Substitutions in a nanobody designed against ribosomal protein uL22

The target is large ribosomal subunit protein uL22: MIQKNKNFATAKAKSIRVSPRKLNLVASFIRNMKVSEALVQLTFSPKRIAKIVKDCLQSAIANAENNLGLDIDRLIITKATVGKSVVMKRIMPRAKGRATRINKFFSNLYITVTEKEDN

The starting nanobody, numbered sequentially along its chain: EVQLVESGGGLVQPGGSLTLSCAASGSDFSRLQWAWYRQAPGKKRELVAGILSSGRTAYMDSVKGRFTISRDNAKNSVYLQMNSLRAEDTAVYYCTAVEYFPELGERREYWGQGTLVTVSS

Co-folded model of the target and the binder:
């Protein structure tokens, strides 16, 4: 009998109040990093959204460790993708009857960590 | 109020070694996340090494194998052992620490004043 064990874990953060473009800058930065390096980089990043990305990454790590027993020291971020969630369009009144359109972006973040063998 | 004080900088020959230290004064900071940054003249400040409260470390590629970060929670101190120093390592080195307050949704960042490391023959 062959038992197949899952070697990856995922986490999702929904409805993040940031544009998909800004969120993807951070997501792409950590893609393919070792988890330990990504945690350090996110911890010291001055970007406000880095904490949200770090929290999502930590959830994926917790899923990998607690649910699958994967070795944290061998985890690599194999997916870090951003989805557009909601764009809230607002109108801000201006002088002389003019109005300005304001867009409020919401995004979803998806992180997958995968245990890789040392070569 | 948290204050970080760096020491150990100086002039060293290429291939030499230095140990930087950073001490925190104030309350117990066993949960602090620590890093060393450096900034060479005319260059952007860059993360050199970090050590989390969990003990996990990371290094920039150019210093891997040459630099070692460590922490001593009893002394509220962090150290950077720099071996095989090169001219391109010449910079002001800054100690920094980050603290999260999840109940307040706050992130506090502390910086030292910097210590100069010069690698020159």
């Amino acid at each position: 009998m062959i038992q197949k064990n899952k070697n990856f874990a995922t986490a999702k953060a929904k409805s993040i109040r940031v544009s998909p473009r800004k969120l993807n800058l951070v997501a792409s930065f950590i893609r393919n990093m070792k988890v330990s390096e990504a945690l350090v980089q996110l911890t010291f990043s001055p970007k406000r959204i880095a904490k949200i990305v770090k929290d999502c990454l930590q959830s994926a790590i917790a899923n990998a460790e607690n649910n699958l027993g994967l070795d944290i020291d061998r985890l690599i971020i194999t997916k870090a993708t951003v989805g557009k969630s909601v764009v809230m369009k607002r109108i801000m009144p201006r002088a002389k009857g003019r109005a300005t359109r304001i867009n409020k972006f919401f995004s979803n973040l998806y992180i997958t960590v995968t245990e890789k063998e040392d070569n | 109020e948290v204050q970080l004080v760096e020491s150990g900088g100086g002039l060293v020959q290429p291939g030499g070694s230095l140990t930087l230290s950073c001490a925190a004064s104030g309350s117990d900071f066993s949960r602090l996340q620590w890093a060393w940054y450096r900034q060479a003249p005319g260059k952007k400040r860059e993360l050199v090494a970090g050590i989390l409260s969990s003990g996990r470390t990371a290094y920039m590629d150019s210093v891997k194998g040459r630099f070692t970060i460590s922490r001593d929670n009893a002394k509220n101190s962090v150290y950077l052992q720099m071996n095989s120093l090169r001219a391109e390592d010449t910079a002001v080195y800054y100690c920094t620490a980050v603290e999260y307050f999840p109940e307040l949704g706050e992130r506090r960042e502390y910086w030292g004043q910097g210590t100069l490391v010069t690698v020159s023959s």

Every structure and binding outcome here comes from computation, not experiment.

What happens when the binder's glycine 50, in CDR2, changes to aspartate?

Result: Computed binding goes down sharply. Gly50 only grazes target Val40, and with aspartate there the nanobody has no reliable predicted placement. Glycine has no side chain, so a charged group probably lacks the room and the water it needs here. The starting sequence remains the template, the best design so far, on which each substitution is made.

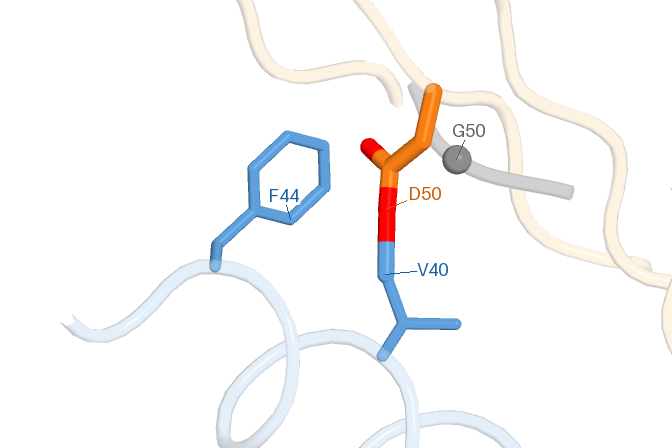
Glycine 50 to aspartate, with the old residue in gray, the new one in orange, and target Val40 and Phe44 in blue. The close-ups each come from a single predicted structure, whose polar contacts are dashed; only those that persist from model to model count as bonds in the text.

What does changing arginine 107 to leucine do in the binder's CDR3?

Result: It sends computed binding far down. Arg107 makes a hydrogen bond to the backbone of target Thr43, which leucine's hydrocarbon side chain cannot do. That may be why no convincing complex emerges.

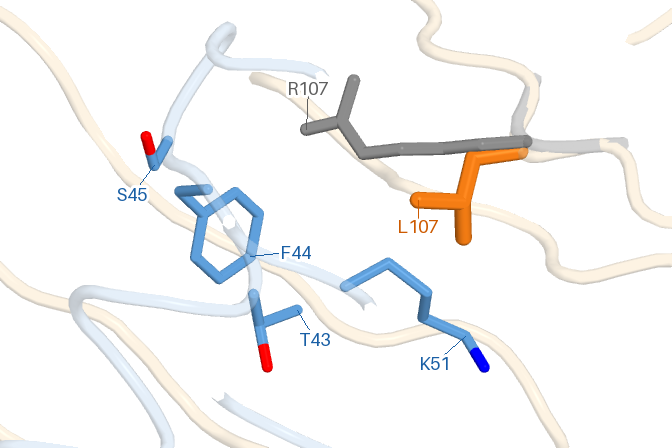
Arginine 107 to leucine, overlaid on the template's pose, with target Thr43, Phe44, Ser45 and Lys51.

How about arginine 107 to histidine at the same binder position?

Result: Again, computed binding goes down steeply, and the binding geometry is uncertain. Histidine can form hydrogen bonds, but it is shorter than arginine and usually neutral, so it may not reach the backbone of target Thr43.

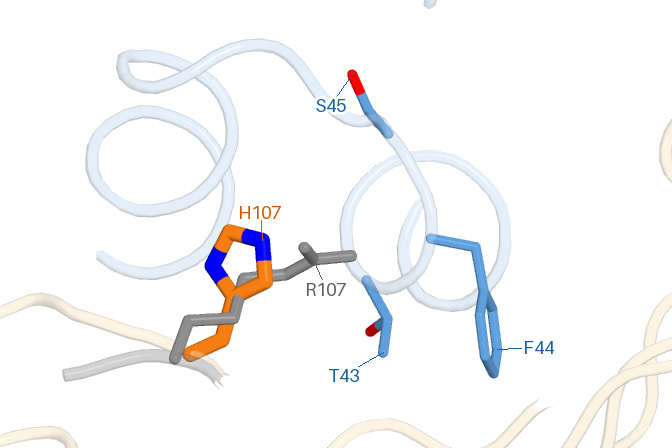
Arginine 107 to histidine, overlaid on the template's pose, with target Thr43, Phe44 and Ser45.

What follows from changing glutamine 33 to aspartate in the binder's CDR1?

Result: Computed binding goes up. Aspartate rests against target Thr43 and Phe44, just as glutamine does. Elsewhere, binder Arg56 gains contact with target Ser36, while binder Tyr100 loses its hydrogen bond to the target's Thr43 backbone. The negative charge may suit nearby target Lys54, although no salt bridge appears. This design becomes the template, carrying Asp33 forward.

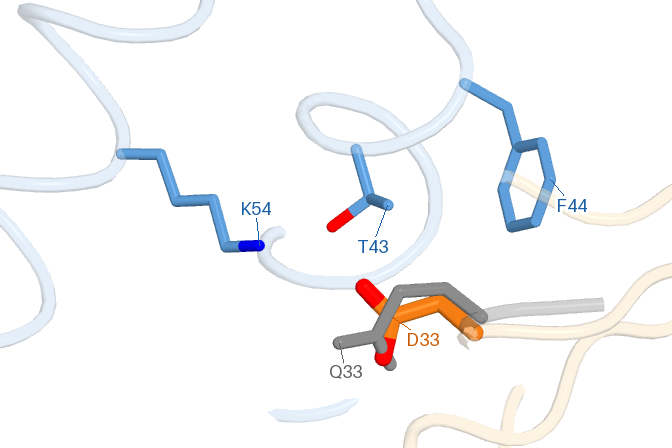
Glutamine 33 to aspartate, with target Thr43, Phe44 and Lys54.

How does the binder fare with alanine 97 to lysine, in CDR3?

Result: Its computed binding goes down. Neither residue holds a lasting contact with the target, so the effect is probably indirect. Binder Arg107 gains hydrogen bonds to the backbone of target Phe44 and Ser45, but binder Arg56 leaves target Leu39, and the salt bridge from binder Lys64 to target Glu37 breaks. Ala97 stays.

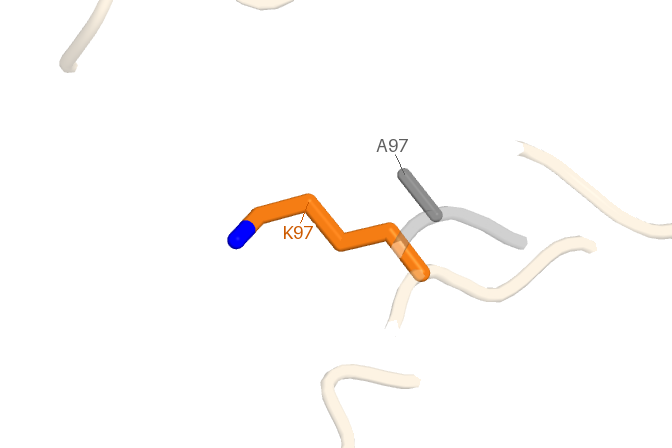
Alanine 97 to lysine, with no target residue near enough to draw.

What is the effect of valine 98 to tyrosine, next along the binder's CDR3?

Result: Computed binding goes down. Val98 sits against target Phe44, and tyrosine touches both that ring and target Thr43. Binder Leu52 now meets Phe44 too, but binder Thr96 loses it, and binder Tyr100 parts from target Lys51. The bulkier side chain seems to make its new contact at its neighbors' expense.

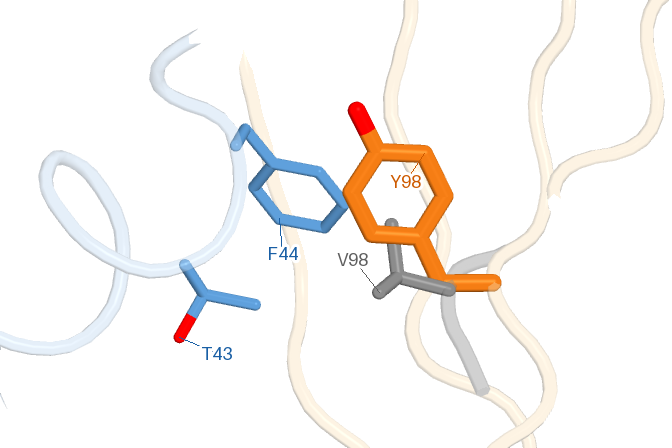
Valine 98 to tyrosine, beside target Thr43 and Phe44.

And if the binder's substitution is valine 98 to methionine?

Result: Here too, computed binding goes down. Methionine keeps the contact with target Phe44. Binder Arg107 adds a hydrogen bond to the target's Ser45 backbone, while binder Arg56 loses target Leu39. Together with the tyrosine design, this suggests that compact valine fits better than a larger side chain, and the template keeps it.

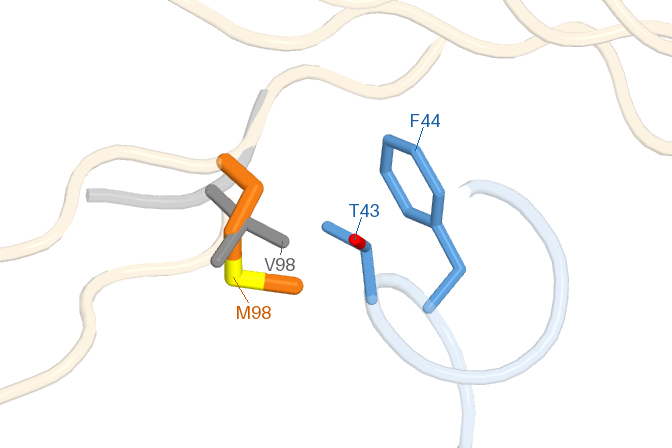
Valine 98 to methionine, beside target Thr43 and Phe44.

What comes of changing alanine 35 to leucine in the binder's CDR1?

Result: Computed binding goes a long way down. The methyl group of Ala35 lies against target Phe44, whereas the leucine design cannot be positioned with confidence. Both residues are nonpolar, which points to size as the likely problem.

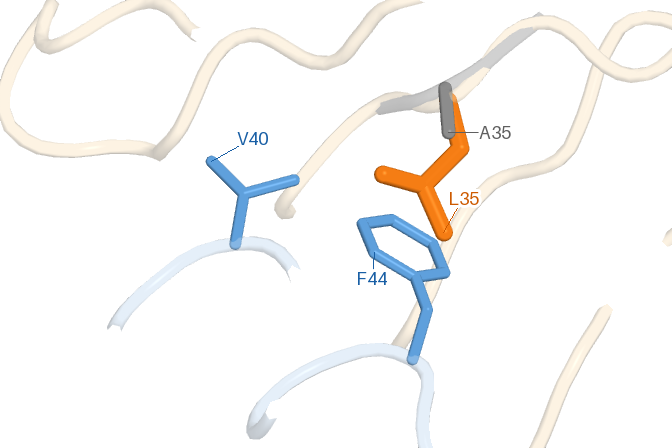
Alanine 35 to leucine, overlaid on the template's pose, with target Val40 and Phe44.

How does the binder respond to aspartate 33 to lysine, in CDR1?

Result: Computed binding goes down heavily. Asp33 lies against target Thr43 and Phe44, but with lysine no dependable arrangement is predicted. A longer, positive side chain may crowd that spot or be repelled by target Lys54.

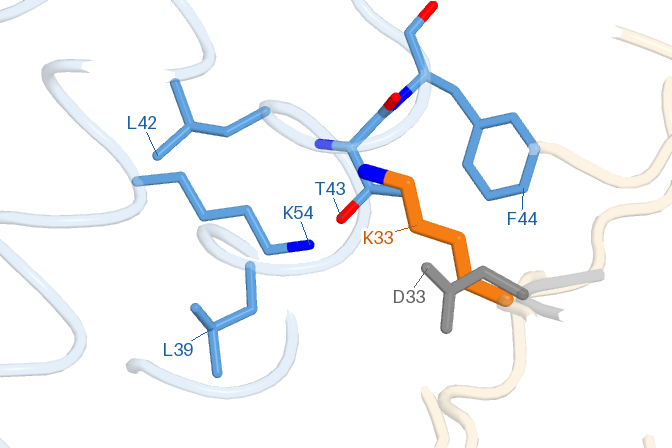
Aspartate 33 to lysine, overlaid on the template's pose, with target Leu39, Leu42, Thr43, Phe44 and Lys54.

What about arginine 107 to tyrosine in the binder's CDR3?

Result: This takes computed binding down. Arginine's hydrogen bond to the target's Thr43 backbone gives way to a contact between tyrosine and target Lys51. Binder Tyr100 loses its own contact with that lysine, so the design appears to give up a hydrogen bond for packing it already had.

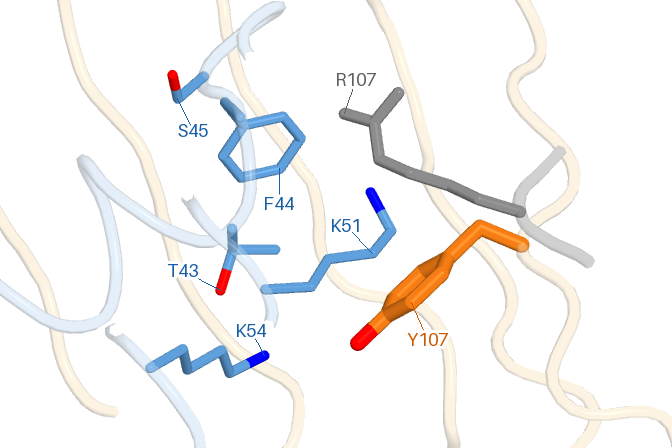
Arginine 107 to tyrosine, with target Thr43, Phe44, Ser45, Lys51 and Lys54.

What happens with aspartate 33 to tryptophan in the binder's CDR1?

Result: Computed binding goes down by a wide margin. Where aspartate fits against target Thr43 and Phe44, tryptophan leaves the complex poorly defined. Like lysine, it adds bulk and removes the negative charge, and either could be responsible.

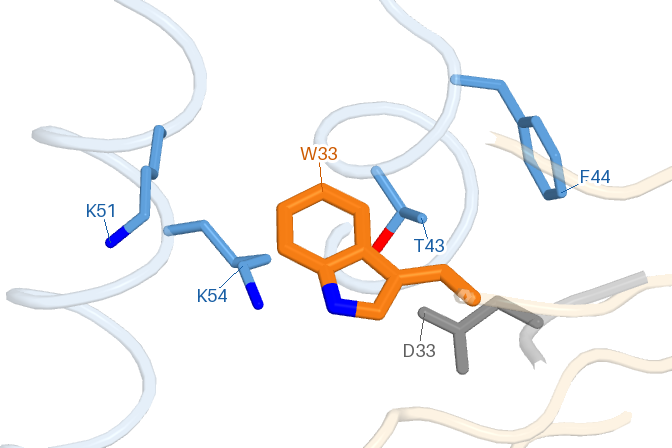
Aspartate 33 to tryptophan, with target Thr43, Phe44, Lys51 and Lys54.

What does threonine 57 to glutamine do in the binder's CDR2?

Result: Computed binding holds about level. Threonine only brushes target Ser36, Glu37 and Val40, and glutamine brushes Ser36 and Val40. Binder Leu47 gains contact with target Gln41, while binder Arg56 loses target Ser36 and binder Lys64 loses its salt bridge to Glu37. These shifts may cancel or simply matter little. The template keeps Thr57.

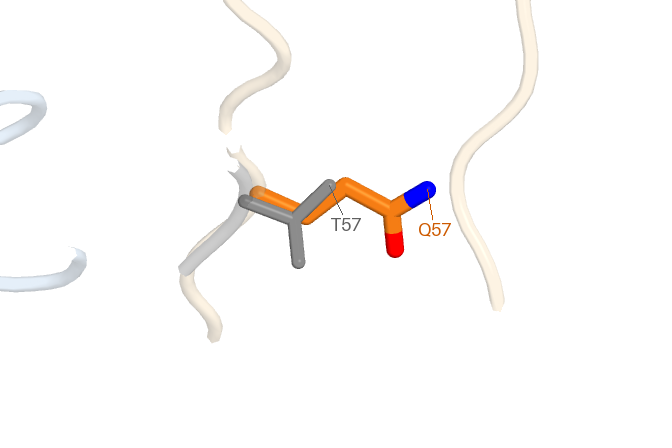
Threonine 57 to glutamine, with no target residue near enough to draw.

How does the binder fare with arginine 56 to valine, also in CDR2?

Result: Computed binding goes up sharply. Arg56 lies against target Ser36, Leu39 and Ile72. Valine keeps Ser36 and Leu39, and the salt bridge from binder Lys64 to target Glu37 disappears, so the contacts alone do not explain the gain. A short, nonpolar side chain plausibly suits the surface around Leu39 better than a long, flexible, charged one. This design, with Asp33 and Val56, becomes the template.

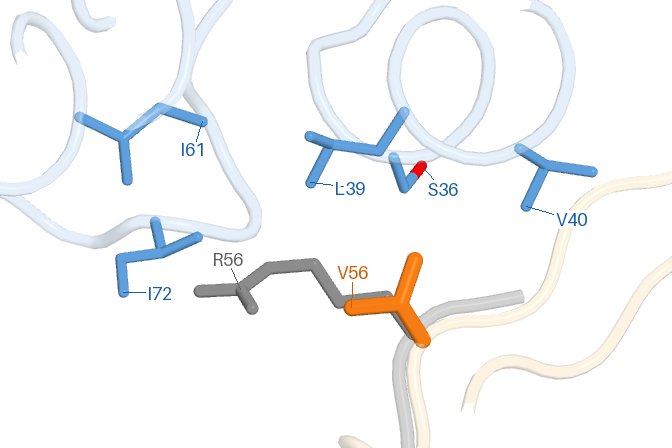
Arginine 56 to valine, with target Ser36, Leu39, Val40, Ile61 and Ile72.

What does aspartate 33 to lysine do in this template's CDR1?

Result: Computed binding goes far down, as it does on the earlier template. Aspartate's contacts with target Thr43 and Phe44 give way to an uncertain placement of the whole nanobody. Having Val56 in the binder does not make lysine tolerable here.

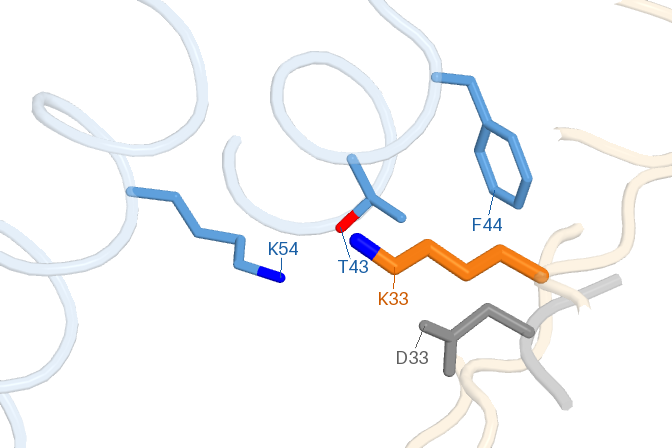
Aspartate 33 to lysine, with target Thr43, Phe44 and Lys54.

And arginine 107 to tyrosine in this template's CDR3?

Result: Once more, computed binding goes down. The hydrogen bond to the target's Thr43 backbone is lost, and binder Tyr107 takes over target Lys51 from binder Tyr100. The same exchange on both templates suggests a local cost, largely independent of binder position 56.

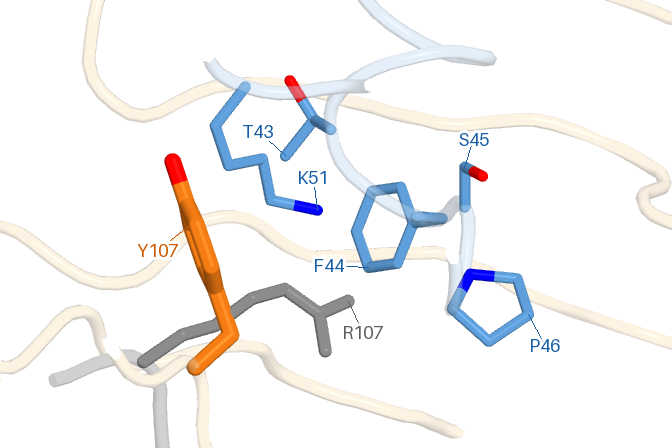
Arginine 107 to tyrosine, with target Thr43, Phe44, Ser45, Pro46 and Lys51.

What follows from changing the binder's arginine 107 to isoleucine?

Result: Computed binding goes down. Isoleucine's side chain cannot donate a hydrogen bond to target Thr43, and it finds no stable contact in its place. The salt bridge from binder Lys64 to target Glu37 returns, but apparently does not make up the difference.

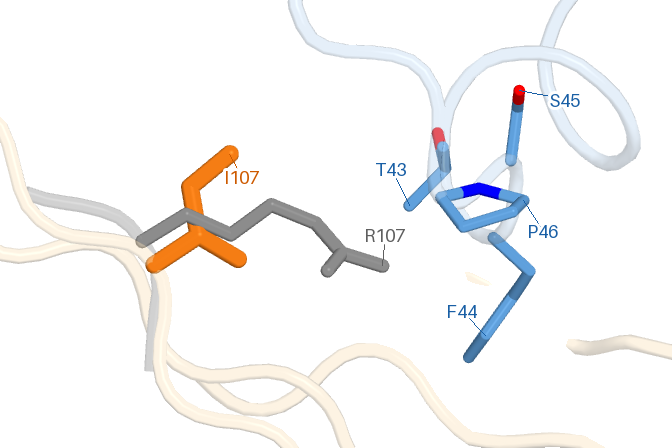
Arginine 107 to isoleucine, with target Thr43, Phe44, Ser45 and Pro46.

How about the binder's arginine 107 to serine?

Result: With serine, computed binding goes down steeply. Its hydroxyl can form hydrogen bonds, yet it makes no persistent contact with the target. It is probably too short to reach the target's Thr43 backbone as arginine does.

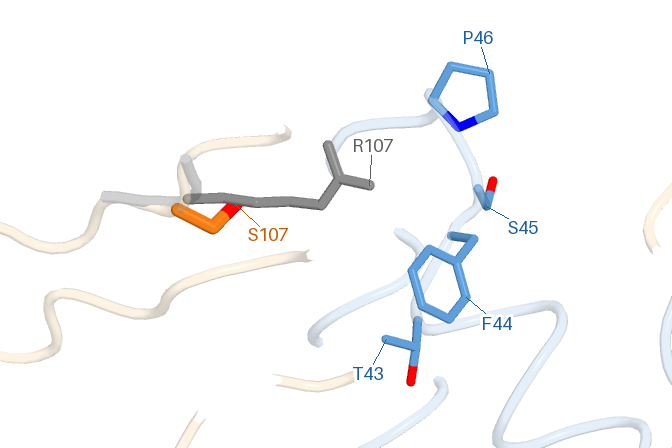
Arginine 107 to serine, with target Thr43, Phe44, Ser45 and Pro46.

What is the effect of alanine 35 to threonine in the binder's CDR1?

Result: Computed binding goes down sharply. Alanine sits against target Phe44, while the threonine design has no trustworthy predicted fit. Threonine is only modestly larger, though also branched and polar. Taken with the leucine design, this suggests very little spare room beside the ring.

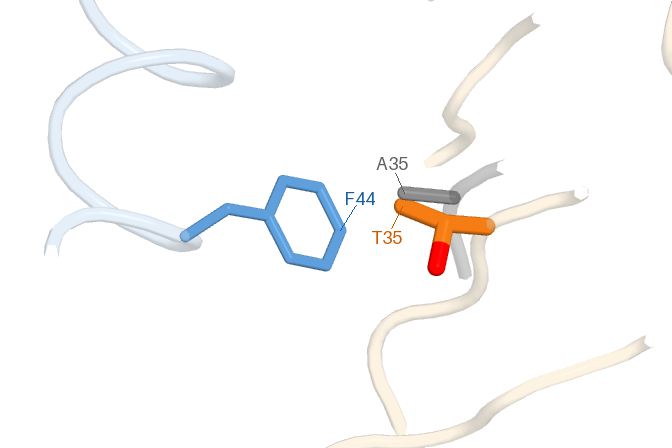
Alanine 35 to threonine, beside target Phe44.

The best design overall combines glutamine 33 to aspartate with arginine 56 to valine. Its computed binding is far above that of the start, and its interface is predicted with moderate confidence.

Its sequence: EVQLVESGGGLVQPGGSLTLSCAASGSDFSRLDWAWYRQAPGKKRELVAGILSSGVTAYMDSVKGRFTISRDNAKNSVYLQMNSLRAEDTAVYYCTAVEYFPELGERREYWGQGTLVTVSS

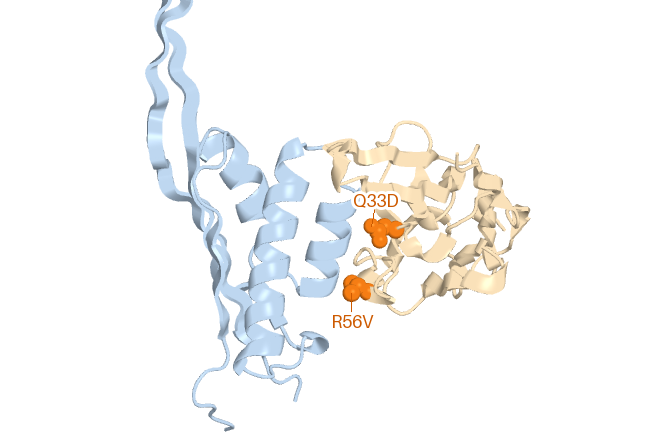
The whole final complex, with the target in pale blue, the binder in pale orange, and the substituted side chains, Asp33 and Val56, as orange spheres.

What this target wants, according to the predictions, is a close fit around its Thr43 and Phe44. Binder Asp33, Ala35, Thr96 and Val98 surround the Phe44 ring with compact side chains. Of the residues tried, the predictions favor short, acidic aspartate at 33, alanine at 35 and valine at 98. At binder position 107 they favor arginine, a long hydrogen bond donor that reaches the target's Thr43 backbone.

Along the target helix from Ser36 to Val40, the predictions favor nonpolar valine over arginine at binder position 56. Binder Leu52 and Ala58 cover the same helix, binder Tyr100 meets target Lys51, and binder Asp61 sits near the like charge of target Glu37, but the preferences of these positions are untested.

The substitutions to avoid in the binder, on computed binding, are larger residues at 35 or 98, lysine or tryptophan at 33, aspartate at 50, lysine at 97, and every replacement tried for Arg107.